A tryptophan on a helix, with small alanines just beyond it and nonpolar side chains nearby, marks the site on our target, a TfoX N-terminal domain-containing protein from Actinomycetes. The binder is a nanobody, numbered sequentially along its chain. Every structure here is a prediction, and every effect on binding is computed from those models rather than measured.

Target sequence: MSGNRELAQHVLDQVEDAADGMTLRRFFGGWALCHRGRQVGMVMDTLFVKVADDERLSWEAAGRRPFAYQAAGRTVTVRAYYSVPDEVLDDREALADLIRHAISTSSQNART

Starting nanobody: QVQLQESGGGLVQAGGSLRLSCAASRSISSLYFLNWYRQPPGMQRELVATINNKDNTFYADSVKGRFTISRDRARNTVYLQMNSLKPEDTGVYYCNAALRAPWYRNREEYWGQGTQVTVSS

Computed backbone of the complex, before any changes:
């Protein structure tokens, strides 16, 4: 149960100086990474981050997969979130930049 | 530094074809991703085709089956073959090269100046 928590806390620690208002919210099967209440990522078996619509193809071309889960016997694919390579999880600057970009993307797409 | 220069744009009737070329000032074998973007009138620039350093190709849904990206490593040139053109394909087409993966914000991207494609109905 706590394994995903450890990764989620690691991510939060890496980015807490990059943006104020970063929090974790318990999520069935893992943790939502939020900026001021707006989800910008999630931690499951790895970190998934929000990716802009016009960036999806480049992430797929680089071998990343969208977040997916099982519901009612079918696979649901959420093309708003893509897996982050393990080497980025240990690169504080790269991770902070990526989360700042995910924050910007979340504001643009979910703006009301 | 990489310089990119597009050519091959123009006016074409719907249903027609165009082949865009993008000449690079250095070997394209060292470039991580080679891309074609387009900017329709009054809209944001959008990625339409990508070829990675292993020559795997990826396409936006709106152009899949109609557009083909390819490269000629000997000529340092990237191509976009555009078939079955529609008025909705009208826009400025940009060649783009990136030296790093998309999860790095400093991706070391280089852009051409663009070539106009106009598809009349």
């Amino acid at each position: 149960m706590s394994g995903n928590r450890e990764l989620a806390q690691h991510v939060l620690d890496q980015v807490e100086d990059a943006a104020d208002g970063m929090t974790l919210r318990r999520f069935f099967g893992g943790w939502a990474l939020c900026h001021r209440g707006r989800q910008v990522g999630m931690v499951m078996d790895t970190l998934f981050v929000k990716v802009a619509d016009d960036e999806r193809l480049s992430w797929e071309a680089a071998g990343r997969r969208p977040f997916a889960y099982q519901a009612a016997g079918r696979t649901v694919t959420v093309r708003a979130y893509y897996s982050v390579p393990d080497e980025v999880l240990d690169d504080r600057e790269a991770l902070a930049d990526l989360i700042r970009h995910a924050i910007s993307t979340s504001s643009q797409n979910a703006r009301t | 530094q990489v310089q990119l220069q597009e050519s091959g744009g123009g006016l074409v009737q719907a249903g027609g074809s165009l082949r865009l070329s993008c000449a690079a000032s250095r070997s394209i074998s060292s470039l991580y991703f080679l891309n074609w973007y387009r900017q329709p009138p009054g809209m944001q620039r959008e990625l339409v085709a990508t070829i990675n350093n292993k020559d795997n190709t990826f396409y936006a849904d709106s152009v899949k089956g109609r557009f083909t990206i390819s490269r000629d490593r000997a000529r340092n040139t990237v191509y976009l073959q555009m078939n079955s053109l529609k008025p909705e394909d009208t826009g400025v087409y940009y060649c783009n090269a990136a030296l790093r993966a998309p999860w790095y914000r400093n991706r070391e991207e280089y852009w051409g100046q663009g070539t106009q494609v106009t598809v009349s109905s």

At the outset, the binder's CDR3 loop lies against that tryptophan, target W59, while CDR1 and CDR2 meet target A61. Each round mutates the working design, the best so far, and is compared with it.

## Round 1

We begin with N52F in CDR2, where asparagine hydrogen-bonds to the backbone of target A61. The variant ranks far worse, with no reliable binding mode. Phenylalanine cannot make that bond and may be too bulky.

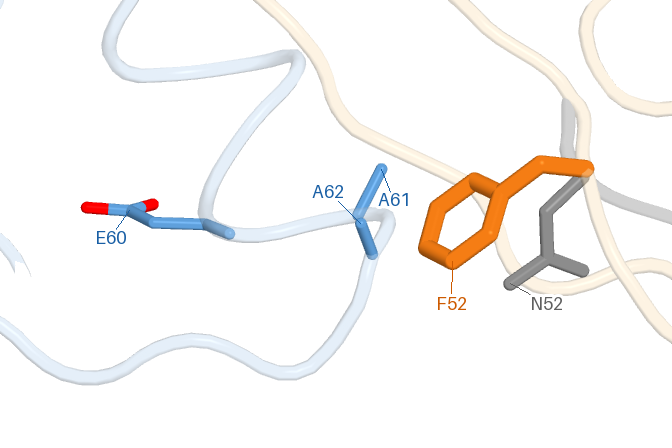
N52F overlaid on the earlier pose near target E60, A61 and A62, with the old side chain gray, the new orange and the target blue. Only one of the repeated predictions is pictured each time, with dashes for its possible hydrogen bonds; a bond that most other predictions lack is treated as absent in the text.

## Round 2

N52H/P102R/R107F replaces the same asparagine, a CDR3 proline resting on target S58, W59 and A62, and an arginine grazing target S58. Predicted affinity is far lower, and the binder's placement becomes uncertain. Any of the three could be responsible.

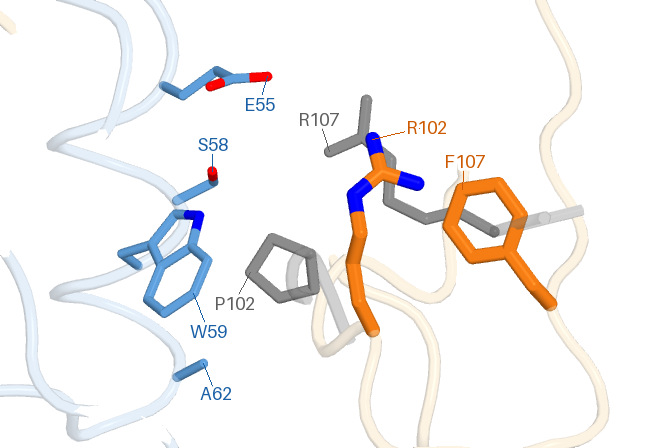
P102R and R107F overlaid on the earlier pose, beside target E55, S58, W59 and A62.

## Round 3

In L31N/Y104G, the CDR1 leucine has no lasting target contact, while the CDR3 tyrosine leans on target A94. The pair is computed to be strongly unfavorable. No convincing complex forms, plausibly because glycine removes the ring.

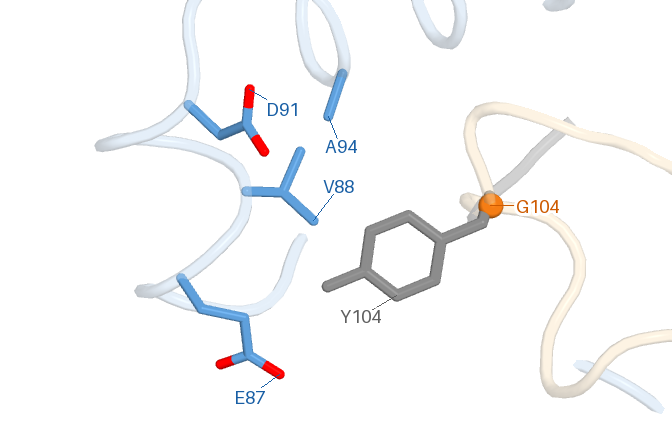
Y104G with target E87, V88, D91 and A94.

## Round 4

L31F/L99N changes CDR1 and CDR3 leucines, neither steadily touching the target. This ranks better and becomes the working design. The new residues also stay off the target, but binder Y32 now meets target A62, binder F33 target S58, and binder R105 target L98. The benefit may be indirect, through loop shape.

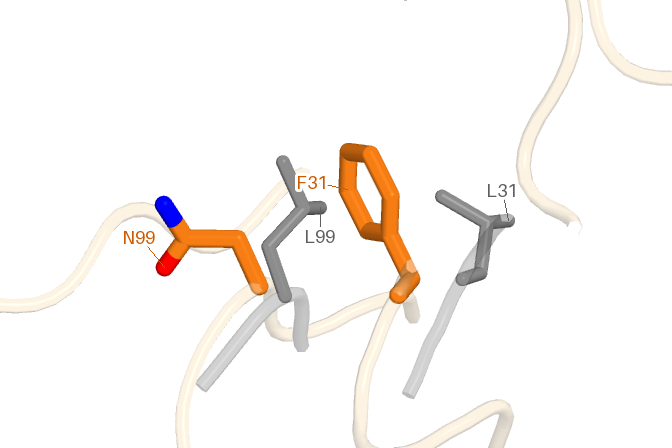
L31F and L99N, with no target residue near enough to draw.

## Round 5

N52L/W103M/R105H alters the bond to target A61 and two CDR3 residues. The tryptophan lies against target W59, A62, R64, P85 and V88. The arginine salt-bridges target E55, lies along D97 and L98, and hydrogen-bonds to H101.

Predicted affinity is lower. Methionine keeps much of the packing, but leucine only brushes target A61, and histidine turns to target E93 and A94. The lost polar links may be the cost.

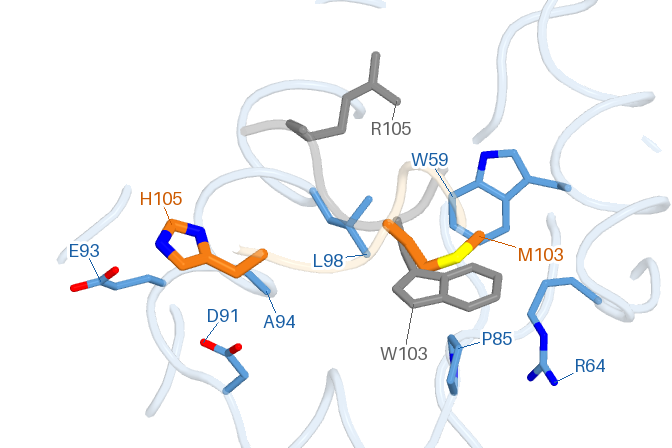
W103M and R105H among target W59, R64, P85, E93, A94 and L98.

## Round 6

F33T replaces a CDR1 ring covering target S58, A61 and A62. It ranks far worse. Threonine hardly reaches target A61, the binder shifts, and its N52 loses the backbone bond. A larger nonpolar side chain probably helps seat this helix.

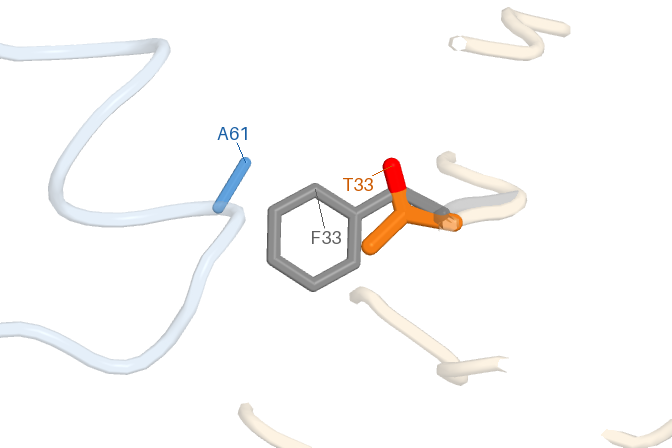
F33T by target A61, with the old binder overlaid on the new pose.

## Round 7

Y104G comes alone, removing the ring on target A94. Predicted affinity falls sharply, and no dependable pose emerges. This mutation could by itself explain round 3, through lost packing or a floppier loop.

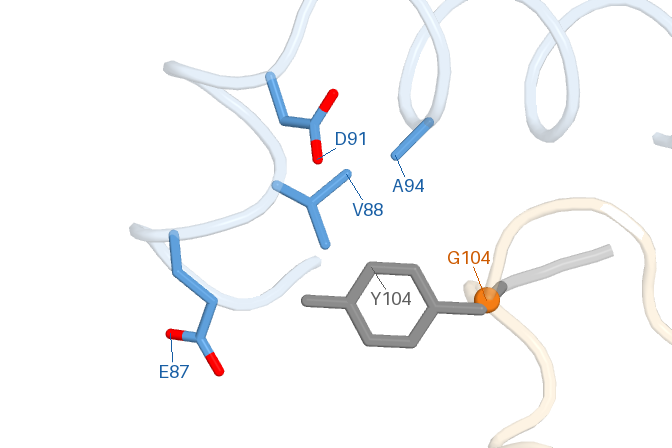
Y104G beside target E87, V88, D91 and A94.

## Round 8

T50R/F58Y/P102L changes CDR2's threonine on target A61, its phenylalanine on target L57, E60 and A61, and the proline on target W59 and A62. The combination is computed to be highly unfavorable, leaving the complex unsettled. All three side chains grow, so crowding is plausible.

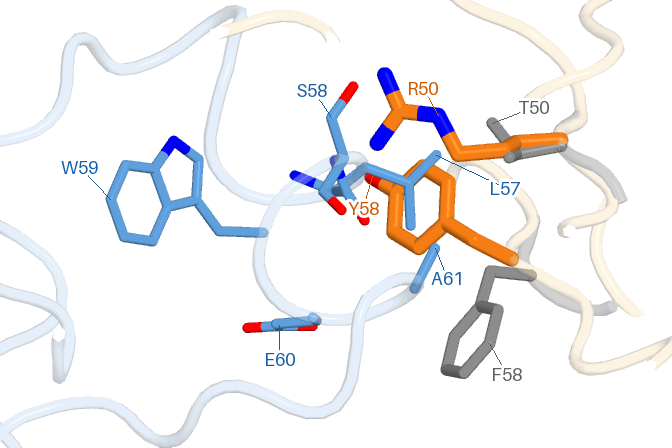
F58Y and T50R overlaid on the earlier pose, along target L57 through A61.

## Round 9

In I28L/F33L/N56E, only the phenylalanine has steady contacts, with target S58, A61 and A62. Predicted affinity is higher, and we carry all three forward. Leucine stays on target S58, while the other two remain off the interface. The contacts don't explain the gain, but position 33 apparently needs no ring.

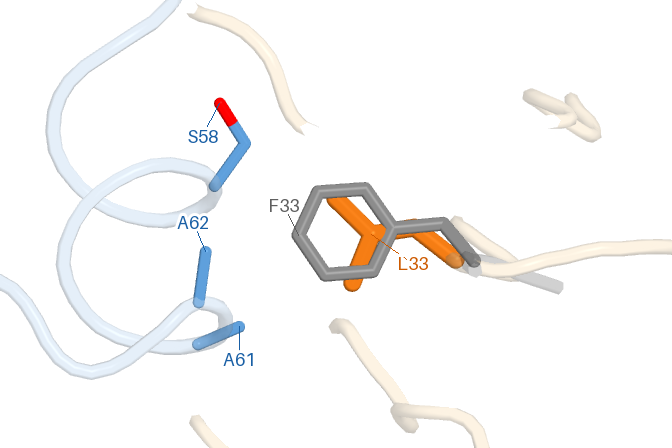
F33L with target S58, A61 and A62.

## Round 10

F58V/P102M replaces the ring on target L57, E60 and A61 and the proline on target S58, W59 and A62. The result ranks far worse. Valine keeps the ring's partners, but methionine loses target A62, and binder R105 trades target E55 for D97. Without proline's rigidity, CDR3 may sit differently.

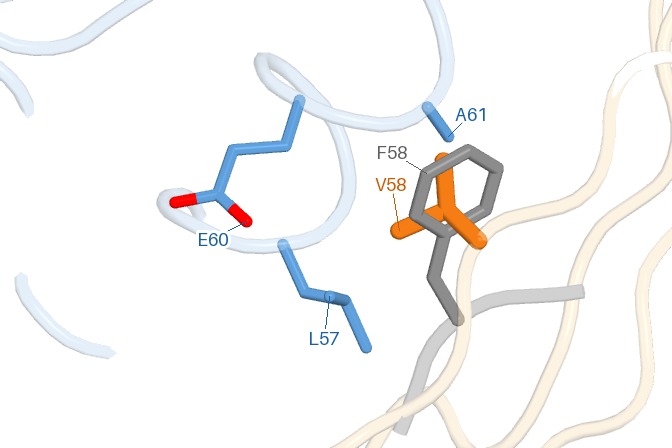
F58V facing target L57, E60 and A61.

## Round 11

W103Y changes the residue nestled among target W59, A62, R64, P85, V88 and L98. The mutation is computed to be favorable and joins the working design. Tyrosine gives up target A62 and L98 and keeps the rest. Perhaps the smaller ring fits more comfortably while still offering a flat face.

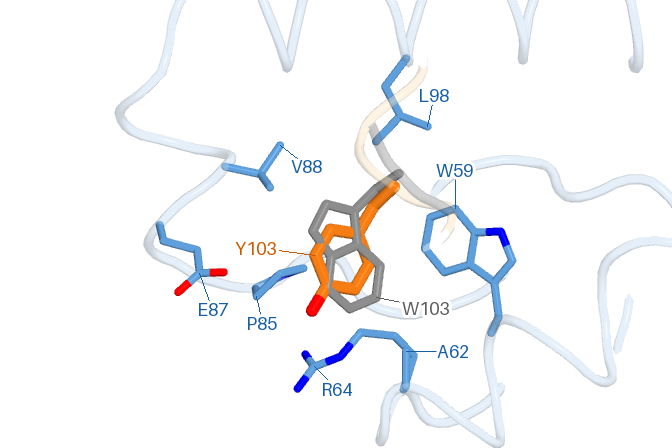
W103Y amid target W59, A62, R64, P85, V88 and L98.

## Round 12

Y59W/P102T pairs a CDR2 tyrosine skimming target L57 with the proline on target S58, W59 and A62. Predicted affinity is much lower. The new tryptophan remains peripheral and threonine loses target A62, so suspicion falls on replacing the proline.

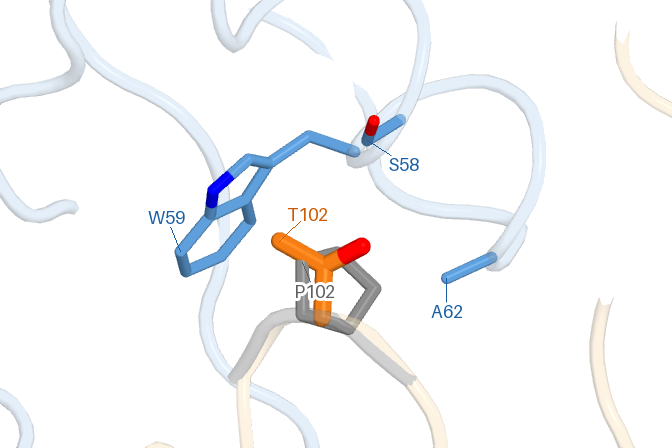
P102T next to target S58, W59 and A62.

## Round 13

Y32R/N52L/P102S changes the CDR1 tyrosine on target A62, the asparagine bonded to target A61, and that proline. It ranks far worse. Arginine salt-bridges target E87 and serine bonds to the backbone of target S58, but these apparently cannot offset the lost A61 bond and the packing lost on W59 and A62.

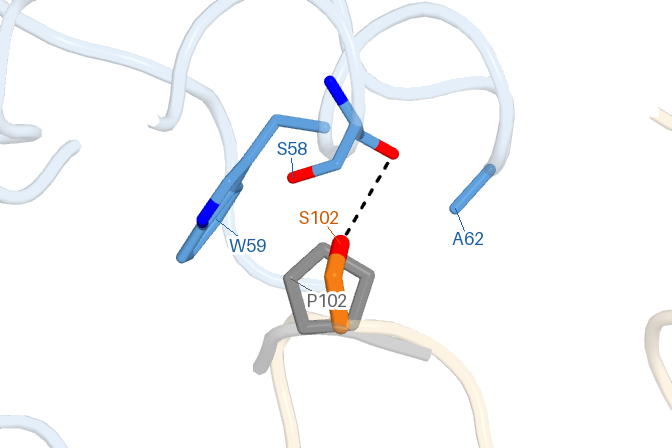
P102S alongside target S58, W59 and A62.

## Round 14

L33D/P102V/R105L replaces the leucine on target S58 and A61, the proline, and the arginine bridging to target E55. The set is computed to be very unfavorable, with no trustworthy pose. Burying aspartate and removing a salt bridge could both hurt.

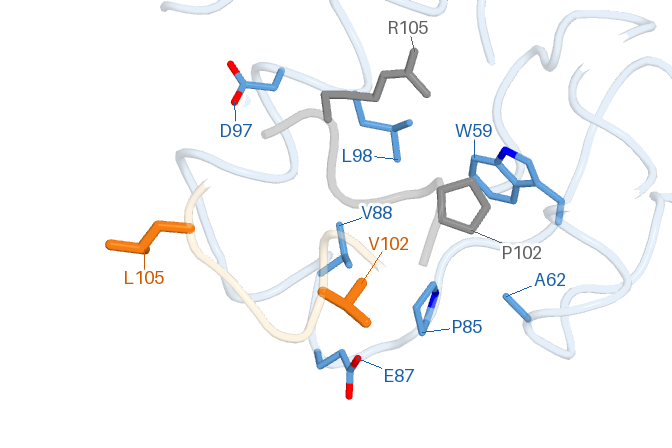
R105L and P102V overlaid on the earlier pose, near target W59, A62, D97 and L98.

## Round 15

Y59T/P102V/R105D revisits the proline and arginine, plus the tyrosine at the edge of target L57. Predicted affinity drops steeply. Threonine stays marginal, valine misses target A62, and aspartate sits near target D97, where like charges probably repel.

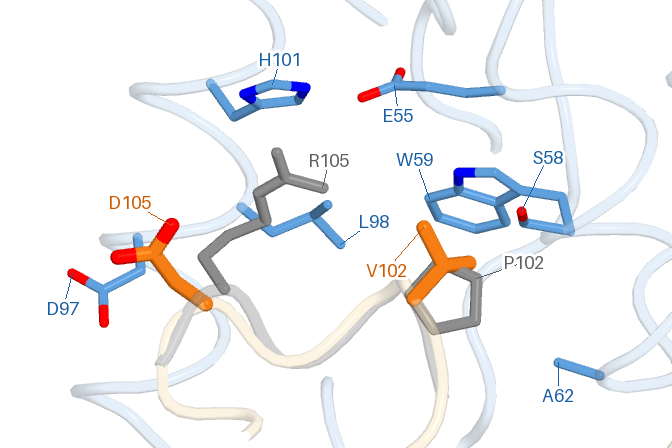
R105D and P102V with target E55, W59, A62, D97 and H101.

## Round 16

Y59R/R105Y changes that edge tyrosine and the arginine spanning target E55, D97, L98 and H101. The ranking is about level, so the working design stays. R59 hardly touches the target, while Y105 hydrogen-bonds to target E55 and contacts W59, L98 and H101. A long hydrogen-bond donor seems able to stand in for the charge.

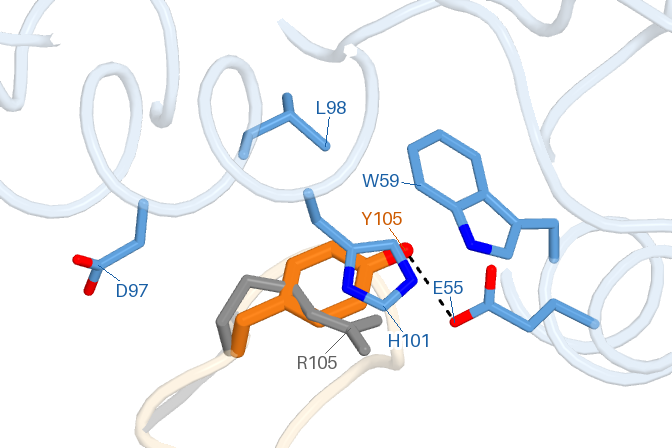
R105Y among target E55, W59, D97, L98 and H101.

## Round 17

Y59M/Y104R replaces the edge tyrosine and the CDR3 tyrosine, which now hydrogen-bonds to target E87 and rests on V88 and A94. This ranks worse. Methionine remains peripheral. Arginine salt-bridges target E87 but loses the nonpolar contacts, and binder R105 leaves target E55. The ring's packing probably matters more than added charge.

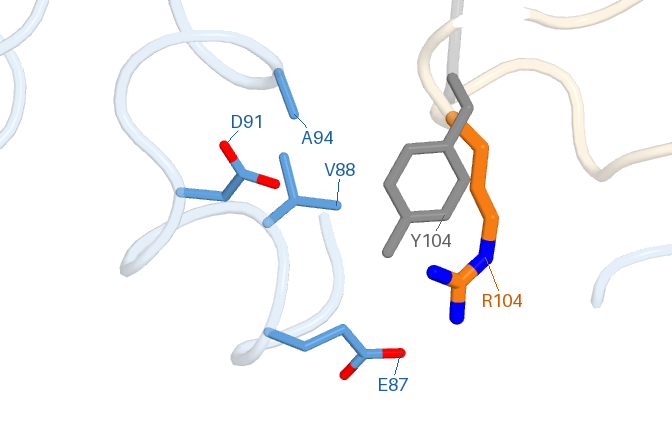
Y104R near target E87, V88, D91 and A94.

## Round 18

T50M/Y103M changes the threonine on target A61 and the ring against target W59, R64, P85 and V88. Predicted affinity is far lower. M50 also reaches target S58, which binder L33 and L47 leave, suggesting crowding. M103 loses target V88, as in round 5. Either mutation may contribute.

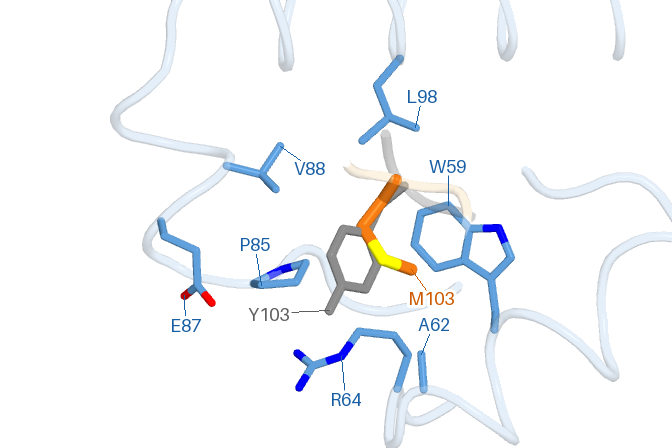
Y103M surrounded by target W59, A62, R64, P85, V88 and L98.

## The design and its target

The best design comes from round 11 and carries I28L/L31F/F33L/N56E/L99N/W103Y. It ranks far better than the start, and its interface is predicted with confidence.

Final sequence: QVQLQESGGGLVQAGGSLRLSCAASRSLSSFYLLNWYRQPPGMQRELVATINNKDETFYADSVKGRFTISRDRARNTVYLQMNSLKPEDTGVYYCNAANRAPYYRNREEYWGQGTQVTVSS

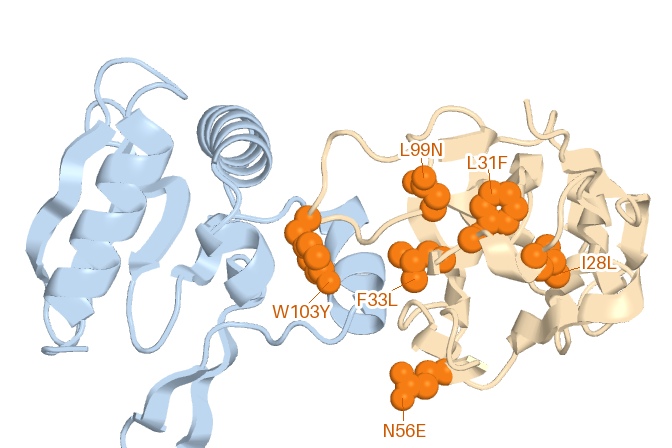
The final complex, target pale blue and binder pale orange, with side chains changed from the start as orange spheres.

In CDR3, the predictions favor an aromatic residue at 103, tyrosine over tryptophan, against target W59, R64, P85 and V88. They favor tyrosine at 104, combining packing on target V88 and A94 with a bond to E87, and a long donor at 105, arginine or possibly tyrosine, reaching target E55. Proline looks best at 102, although it is never mutated alone.

Along the target helix from L57 to A62, they favor leucine or phenylalanine at binder position 33 and asparagine at 52 for the backbone bond, supported by binder Y32, L47, T50 and F58. They argue against small polar residues at 33, glycine at 104, negative charge near target D97, bulk at 50 or 52, and trading nonpolar packing for a salt bridge.